# Mutating a nanobody against a RelE/ParE family toxin

The target is a type II toxin-antitoxin system RelE/ParE family toxin from an Anaerolineales bacterium.

Target sequence: MKAKILWLESALQDLEALSAKDIDLILRRVDLLSTFSFMGAPMLFDEWEGYRQLICGNQRVIYQVLEDGKIIEIAYIRHTCQHL

Starting nanobody, numbered sequentially along the chain: EVQLQASGGGFVQPGGSLRLSCAASGYTGGVINVGWFRQAPGKEREFVSAINTYSGSLTYYADSVKGRFTISRDNSKNTVYLQMNSLRAEDTATYYCAPAVLYGDVYDPSDYGYWGQGTQVTVSS

Computed backbone of the complex, before any changes:
Amino acid sequence: MKAKILWLESALQDLEALSAKDIDLILRRVDLLSTFSFMGAPMLFDEWEGYRQLICGNQRVIYQVLEDGKIIEIAYIRHTCQHL
Amino acid sequence: EVQLQASGGGFVQPGGSLRLSCAASGYTGGVINVGWFRQAPGKEREFVSAINTYSGSLTYYADSVKGRFTISRDNSKNTVYLQMNSLRAEDTATYYCAPAVLYGDVYDPSDYGYWGQGTQVTVSS
């Protein structure tokens, strides 16, 4: 089963701020989520409950798996040194 | 709302080349991919090629056109190009470009927005 990738406006804004190299890596890794939705690790409990993170170089892609695995919602991109 | 206009079609002999343009008038924010699709009379619309609007190196091609067609974009003009080389009679169709907003399935025409009029490509001797 192949999930559809849904990019939230917040994630697109985060993406636009990155270098071309970081953007290319993120997009290629996010494409894999359509097949391997759970390859990112669950985020620690607190305000991030239900979110997963996919590490792409020095960036983390914060996403959720919705609709029983049919939709991958890309919510934020944060530098790995950034407070969450 | 996002509207894309396809242009550059025409008549060409087999083995010839054409370059199609897909120009965005105004706003292109929120568009993840721009896709080219084609439809010959009596056939369903089929995927041709797509390019990511955030990474110009992330490109996609149908097997039937790979190696002959090249998709590219011009960031300064928000225009996507489809360079079609080594054209064959079976490439004859109306070519459409369309935006994919919010969805990431490049190959699925249902994930693309308004289709517009398209541009006719005819390959014939």

All structures and effects here are computed predictions, evaluated at the binding interface rather than measured.

## Round 1: glycine 30 to glutamate, isoleucine 32 to methionine, asparagine 52 to serine, serine 57 to glycine

This variant is predicted to bind worse than the start, which remains the running best. Originally, Ile32 in CDR1 rests against the target's Trp7 and Leu12, while Ser57 in CDR2 hydrogen-bonds to its Asp24. Glycine lacks serine's hydroxyl, a possible cost, but no reliable pose emerges to show it.

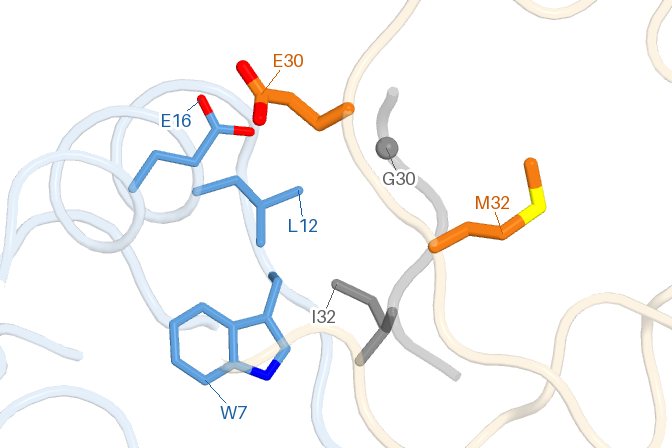
Glycine 30 to glutamate and isoleucine 32 to methionine, overlaid on the earlier pose, with old side chains gray, new ones orange, and target Trp7, Leu12 and Glu16 blue. The close-ups each come from a single predicted structure, whose polar contacts are dashed; the text counts only contacts that most of the models share.

## Round 2: asparagine 52 to leucine

The mutation is predicted to be damaging and is dropped. Asn52, in CDR2, only grazes the target's Leu27. Leucine might seem a natural partner there, yet the variant cannot be placed with confidence, and the contacts don't explain why.

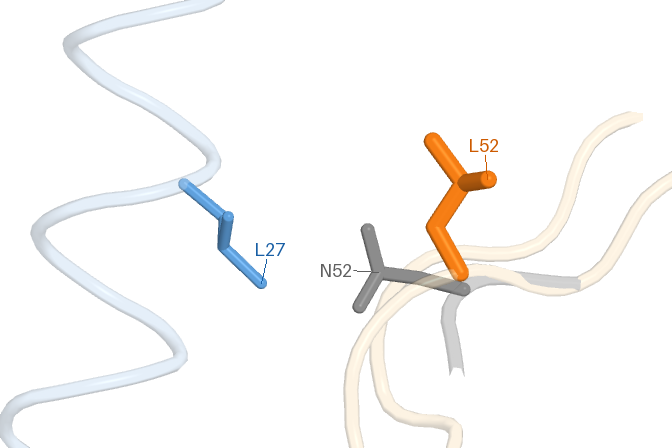
Asparagine 52 to leucine, overlaid near target Leu27.

## Round 3: asparagine 52 to aspartate, tyrosine 54 to phenylalanine, serine 57 to asparagine

These CDR2 mutations are predicted to destabilize the complex, so the start stands. Tyr54 lies against the target's Leu12, Leu15 and Glu16. Phenylalanine keeps the ring without its hydroxyl, but with the pose uncertain, its effect cannot be separated from the others.

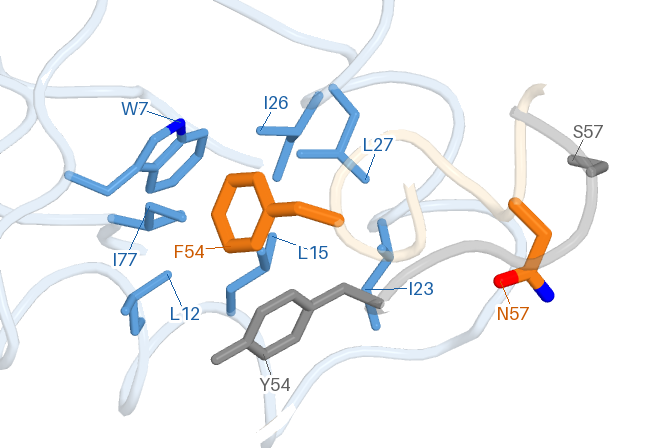
Tyrosine 54 to phenylalanine and serine 57 to asparagine, overlaid near target Leu12, Leu15 and Leu27.

## Round 4: glycine 30 to arginine, glycine 56 to proline, tyrosine 103 to phenylalanine

The modelled interface improves greatly, giving a new running best. Where Gly30 only brushed the target's Leu12, Arg30 forms a salt bridge with its Glu9. In CDR3, Phe103 keeps tyrosine's contact with target Lys4 and adds Leu6. Pro56, like the glycine before it, has no lasting contact. Charge pairing and hydrophobic packing may both contribute.

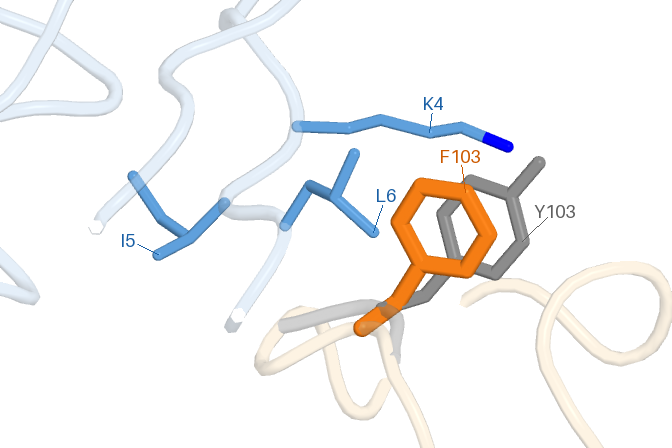
Tyrosine 103 to phenylalanine beside target Lys4, Ile5 and Leu6.

## Round 5: leucine 102 to alanine

The variant is predicted to bind better and becomes the running best. This CDR3 position keeps its backbone hydrogen bond to the target's Trp7, while its packing shifts from Leu6 to Trp7. The binder's Ile32 loses contact with that tryptophan. The smaller side chain may let the loop settle differently against the target's strand.

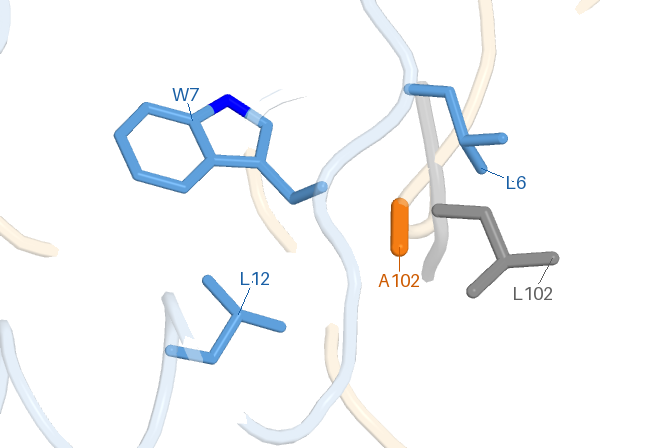
Leucine 102 to alanine near target Leu6, Trp7 and Leu12.

## Round 6: arginine 30 to serine, tyrosine 54 to leucine, glycine 104 to serine

Predicted binding is much worse, and the variant is discarded without a trustworthy pose. In the running best, Arg30 pairs with the target's Glu9 and Glu16, and Tyr54 hydrogen-bonds to Glu16. Serine lacks the charge and leucine the hydroxyl, which may weaken the hold on this acidic helix.

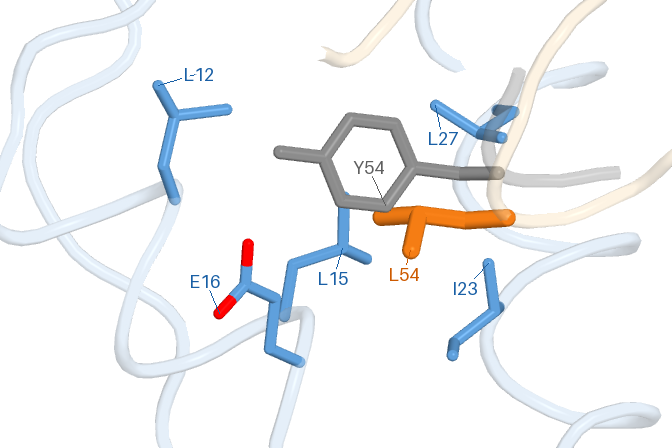
Tyrosine 54 to leucine near target Leu12, Leu15 and Glu16.

## Round 7: arginine 30 to phenylalanine, tyrosine 54 to lysine, aspartate 105 to serine

The modelled interface deteriorates sharply, so none is kept. Phenylalanine cannot reproduce Arg30's salt bridges. Lys54 could in principle pair with the target's Glu16, but no dependable pose supports that. Asp105, in CDR3, had only skimmed target Lys4.

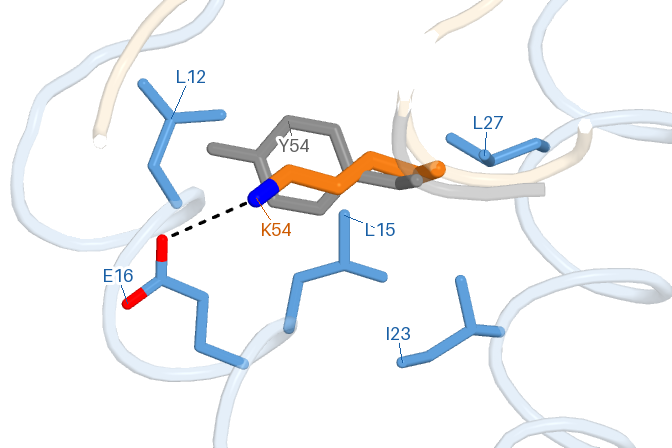
Tyrosine 54 to lysine near target Leu12, Leu15 and Glu16.

## Round 8: serine 57 to tyrosine, glycine 104 to glutamate, aspartate 105 to leucine

This set is predicted to be highly damaging and is dropped. The binder's Ser57 hydrogen-bonds to target Asp24 and Arg28, and Gly104 bonds backbone to backbone with target Ile5. Larger residues could crowd either spot, though the variant's placement is unresolved.

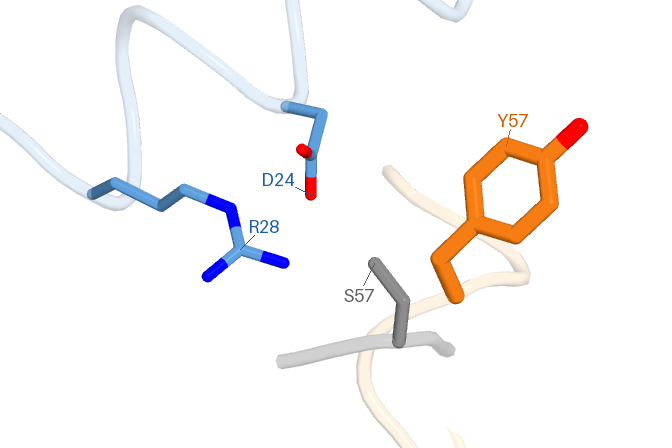
Serine 57 to tyrosine beside target Asp24 and Arg28.

## Round 9: asparagine 52 to leucine, leucine 58 to histidine, phenylalanine 103 to arginine

The trio is predicted to destabilize the complex severely and is set aside, with no convincing pose. Leu58 in CDR2 leans on the target's Leu27 and Arg28, and Phe103 on its Lys4, Leu6 and Ile71. Polar replacements probably suit these surfaces poorly, although Leu52 was already unfavorable alone.

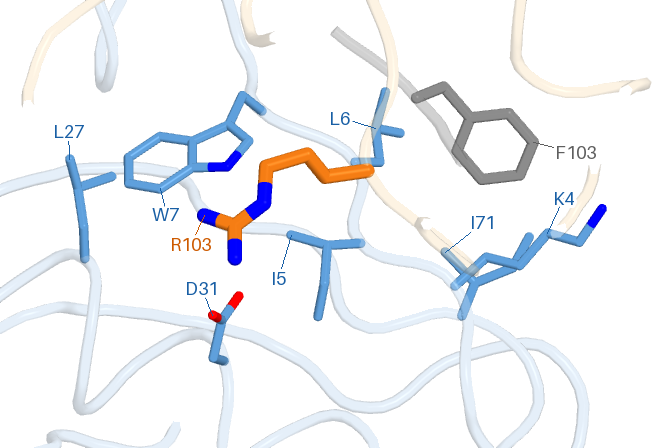
Phenylalanine 103 to arginine, overlaid near target Lys4, Leu6 and Ile71.

## Round 10: valine 31 to isoleucine, phenylalanine 103 to tyrosine, tyrosine 107 to arginine, aspartate 111 to glutamate

This variant is predicted to bind far worse, leaving the running best unchanged. Tyr103 gives up phenylalanine's packing and just grazes the target's Ile5, while the binder's Ser57 loses its hydrogen bonds to target Arg28. Glu111 preserves aspartate's salt bridge with target Lys4, and neither Ile31 nor Arg107 makes steady contact. Losses so far apart suggest a shifted fit.

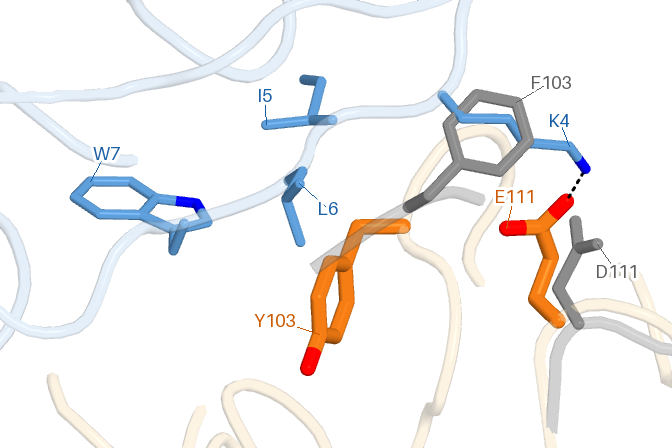
Phenylalanine 103 to tyrosine and aspartate 111 to glutamate near target Lys4 and Ile5, with the old binder overlaid on the new pose.

## Round 11: arginine 30 to serine, leucine 58 to lysine, phenylalanine 103 to leucine

A steep deterioration of the modelled interface rules this set out. No credible pose emerges, but the chemistry suggests reasons: Arg30's charge disappears, Lys58 brings positive charge toward the target's Arg28, and Leu103 offers less packing surface than a ring.

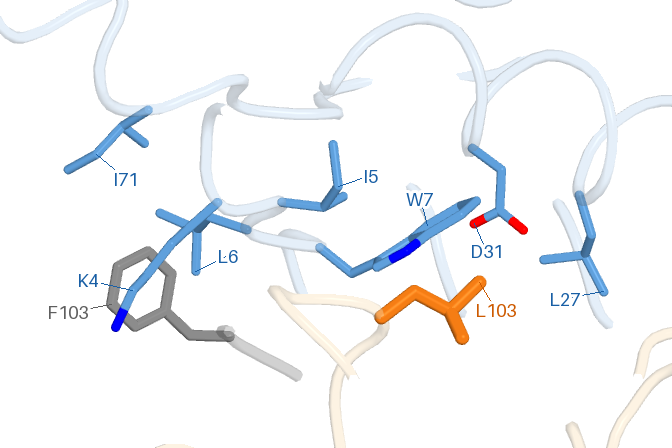
Phenylalanine 103 to leucine, overlaid near target Lys4, Leu6 and Ile71.

## Round 12: glycine 29 to phenylalanine, tyrosine 54 to arginine, alanine 100 to leucine

Together these are predicted to be advantageous, and they enter the running best. Gly29 in CDR1 had no steady contact, whereas Phe29 spreads across the target's Glu9, Leu12, Gln13 and Glu16. Arg54 trades tyrosine's packing and hydrogen bond for a salt bridge with Glu16, so the new ring may cover for the old. Position 100 still has no regular partner.

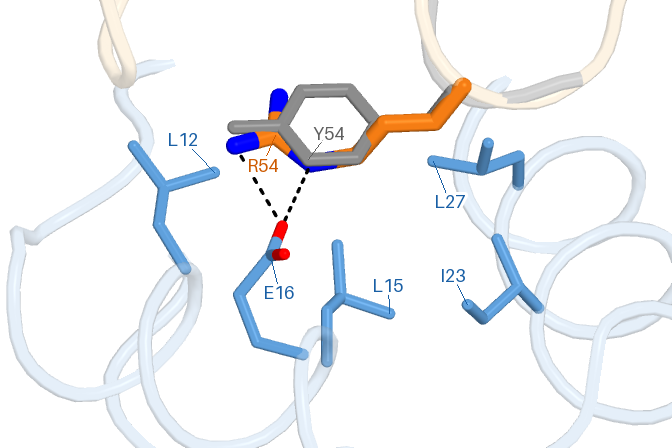
Tyrosine 54 to arginine near target Leu12, Leu15 and Glu16.

## Round 13: isoleucine 32 to tryptophan, alanine 102 to isoleucine, phenylalanine 103 to methionine

The combination is predicted to be very damaging and goes no further. The binder's Ile32 and Ala102 both adjoin target Trp7, so enlarging them together may overfill the space. Methionine also removes the ring at 103. Without a reliable pose, these explanations remain tentative.

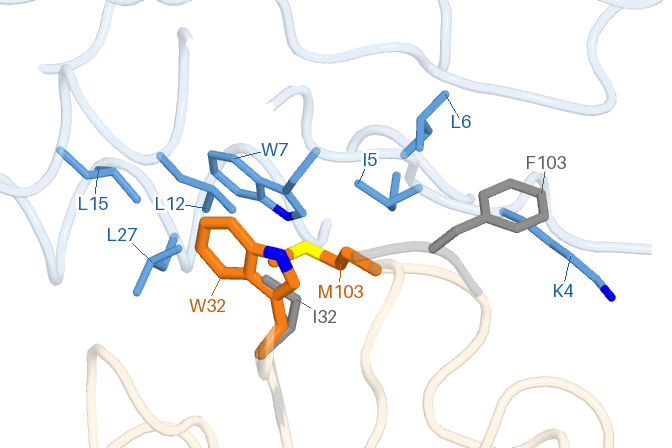
Phenylalanine 103 to methionine and isoleucine 32 to tryptophan, overlaid near target Leu6, Trp7 and Leu12.

## Round 14: phenylalanine 29 to glycine, arginine 54 to tyrosine, phenylalanine 103 to tyrosine

These reversions are predicted to be tolerated, with about equal binding, and the running best stays. Position 29 loses its packing, but Tyr54 again covers the target's Leu12, Leu15 and Glu16. Tyr103 rests on target Lys4, Leu6 and Ile71, so tyrosine alone probably does not explain round 10.

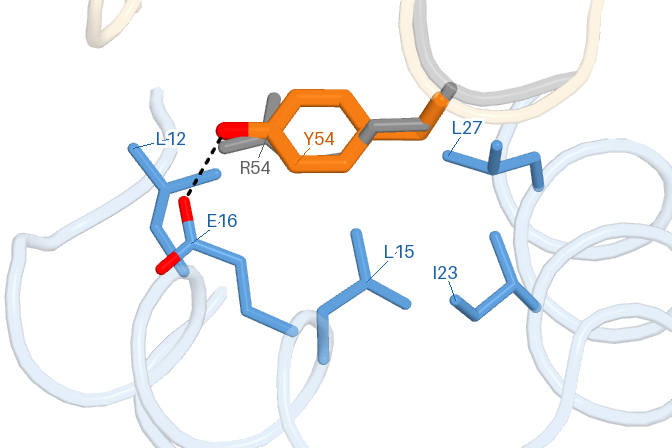
Arginine 54 to tyrosine near target Leu12, Leu15 and Glu16.

## Round 15: glycine 104 to tryptophan

On its own, this mutation is predicted to destabilize the complex greatly, so glycine stays. Trp104 keeps the backbone bond to the target's Ile5 and adds packing on Ile5 and Trp7. However, the binder's Ile32 loses both Trp7 and Leu12. The bulky ring seems to gain its contacts at a neighbor's expense.

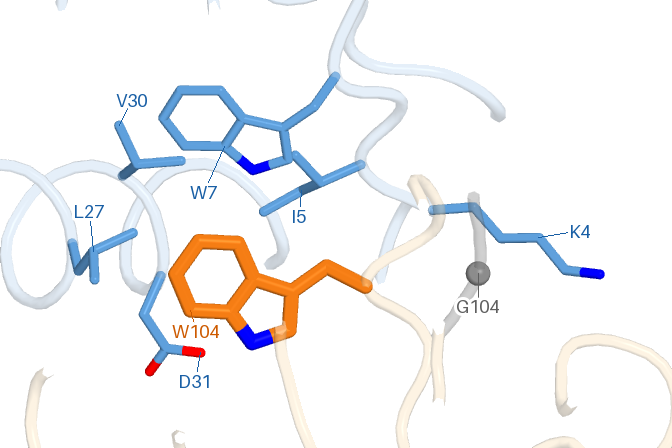
Glycine 104 to tryptophan beside target Ile5 and Trp7.

## Round 16: alanine 102 to leucine, aspartate 105 to serine, valine 106 to proline, glycine 113 to aspartate

The modelled interface improves, and this CDR3 variant becomes the running best. Ser105 packs against the target's Lys4, which aspartate only brushed, and Leu102 retains the backbone bond to Trp7. Pro106 and Asp113 make no lasting contact but may shape the loop. Leucine's return suggests that alanine's earlier advantage depends on context or is outweighed here.

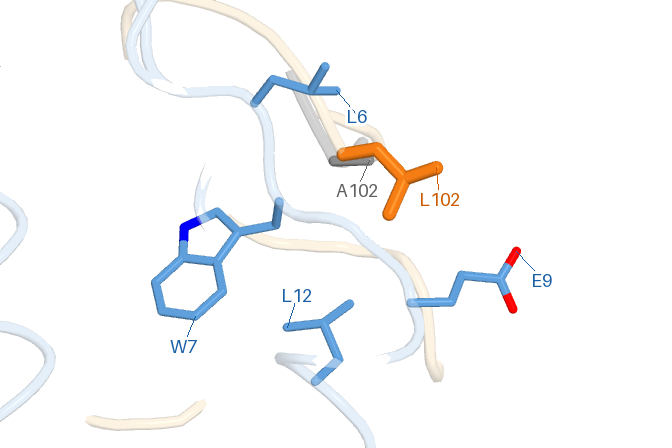
Alanine 102 to leucine near target Leu6 and Trp7.

## Round 17: phenylalanine 29 to tyrosine, serine 55 to asparagine, leucine 102 to phenylalanine, glycine 104 to arginine

The variant is predicted to bind much worse and is not kept. Every mutation enlarges a contacting residue, including Ser55, which hydrogen-bonds to the target's Asp24, and Gly104, which lies against its strand. Crowding is plausible, but the pose is too uncertain to tell.

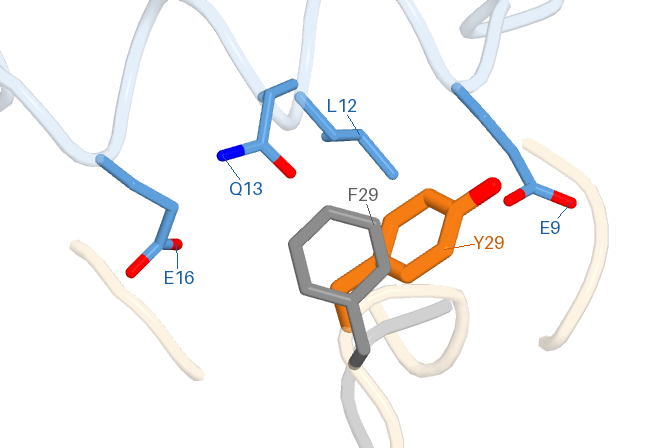
Phenylalanine 29 to tyrosine, overlaid near target Leu12, Gln13 and Glu16.

## What this target wants from a binder

The best design overall comes from round 16. It has a confidently modelled interface and is predicted to bind far better than the start.

Final sequence: EVQLQASGGGFVQPGGSLRLSCAASGYTFRVINVGWFRQAPGKEREFVSAINTRSPSLTYYADSVKGRFTISRDNSKNTVYLQMNSLRAEDTATYYCAPLVLFGSPYDPSDYDYWGQGTQVTVSS

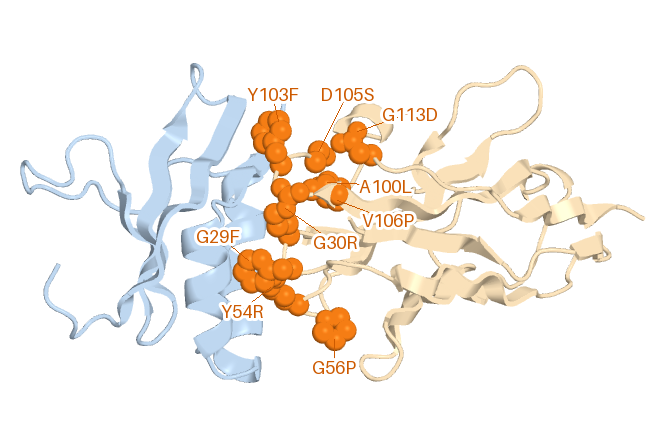
The final complex, with the target pale blue, the binder pale orange, and side chains that differ from the start as orange spheres.

Along the target's first strand, the predictions favor backbone hydrogen bonds from binder positions 102 and 104, with alanine or leucine at 102, an aromatic ring at 103 and glycine at 104. Asp108 and Asp111 supply negative charge for target Lys4.

On the helix bearing the target's Glu9 and Glu16, they favor Arg30, with Ile32 against Leu12 and nearby Trp7. Either Phe29 with Arg54, or Tyr54, can cover this surface. On the next helix, the binder's Ser55 and Ser57 hydrogen-bond to Asp24, Leu58 packs on Leu27, and framework Tyr60 hydrogen-bonds to Asp31.

The clearest things to avoid are tryptophan at 104 and leucine at 52, each predicted to be damaging alone. Variants that lose Arg30, Ser57 or the ring at 103 also fare poorly, though always alongside other mutations.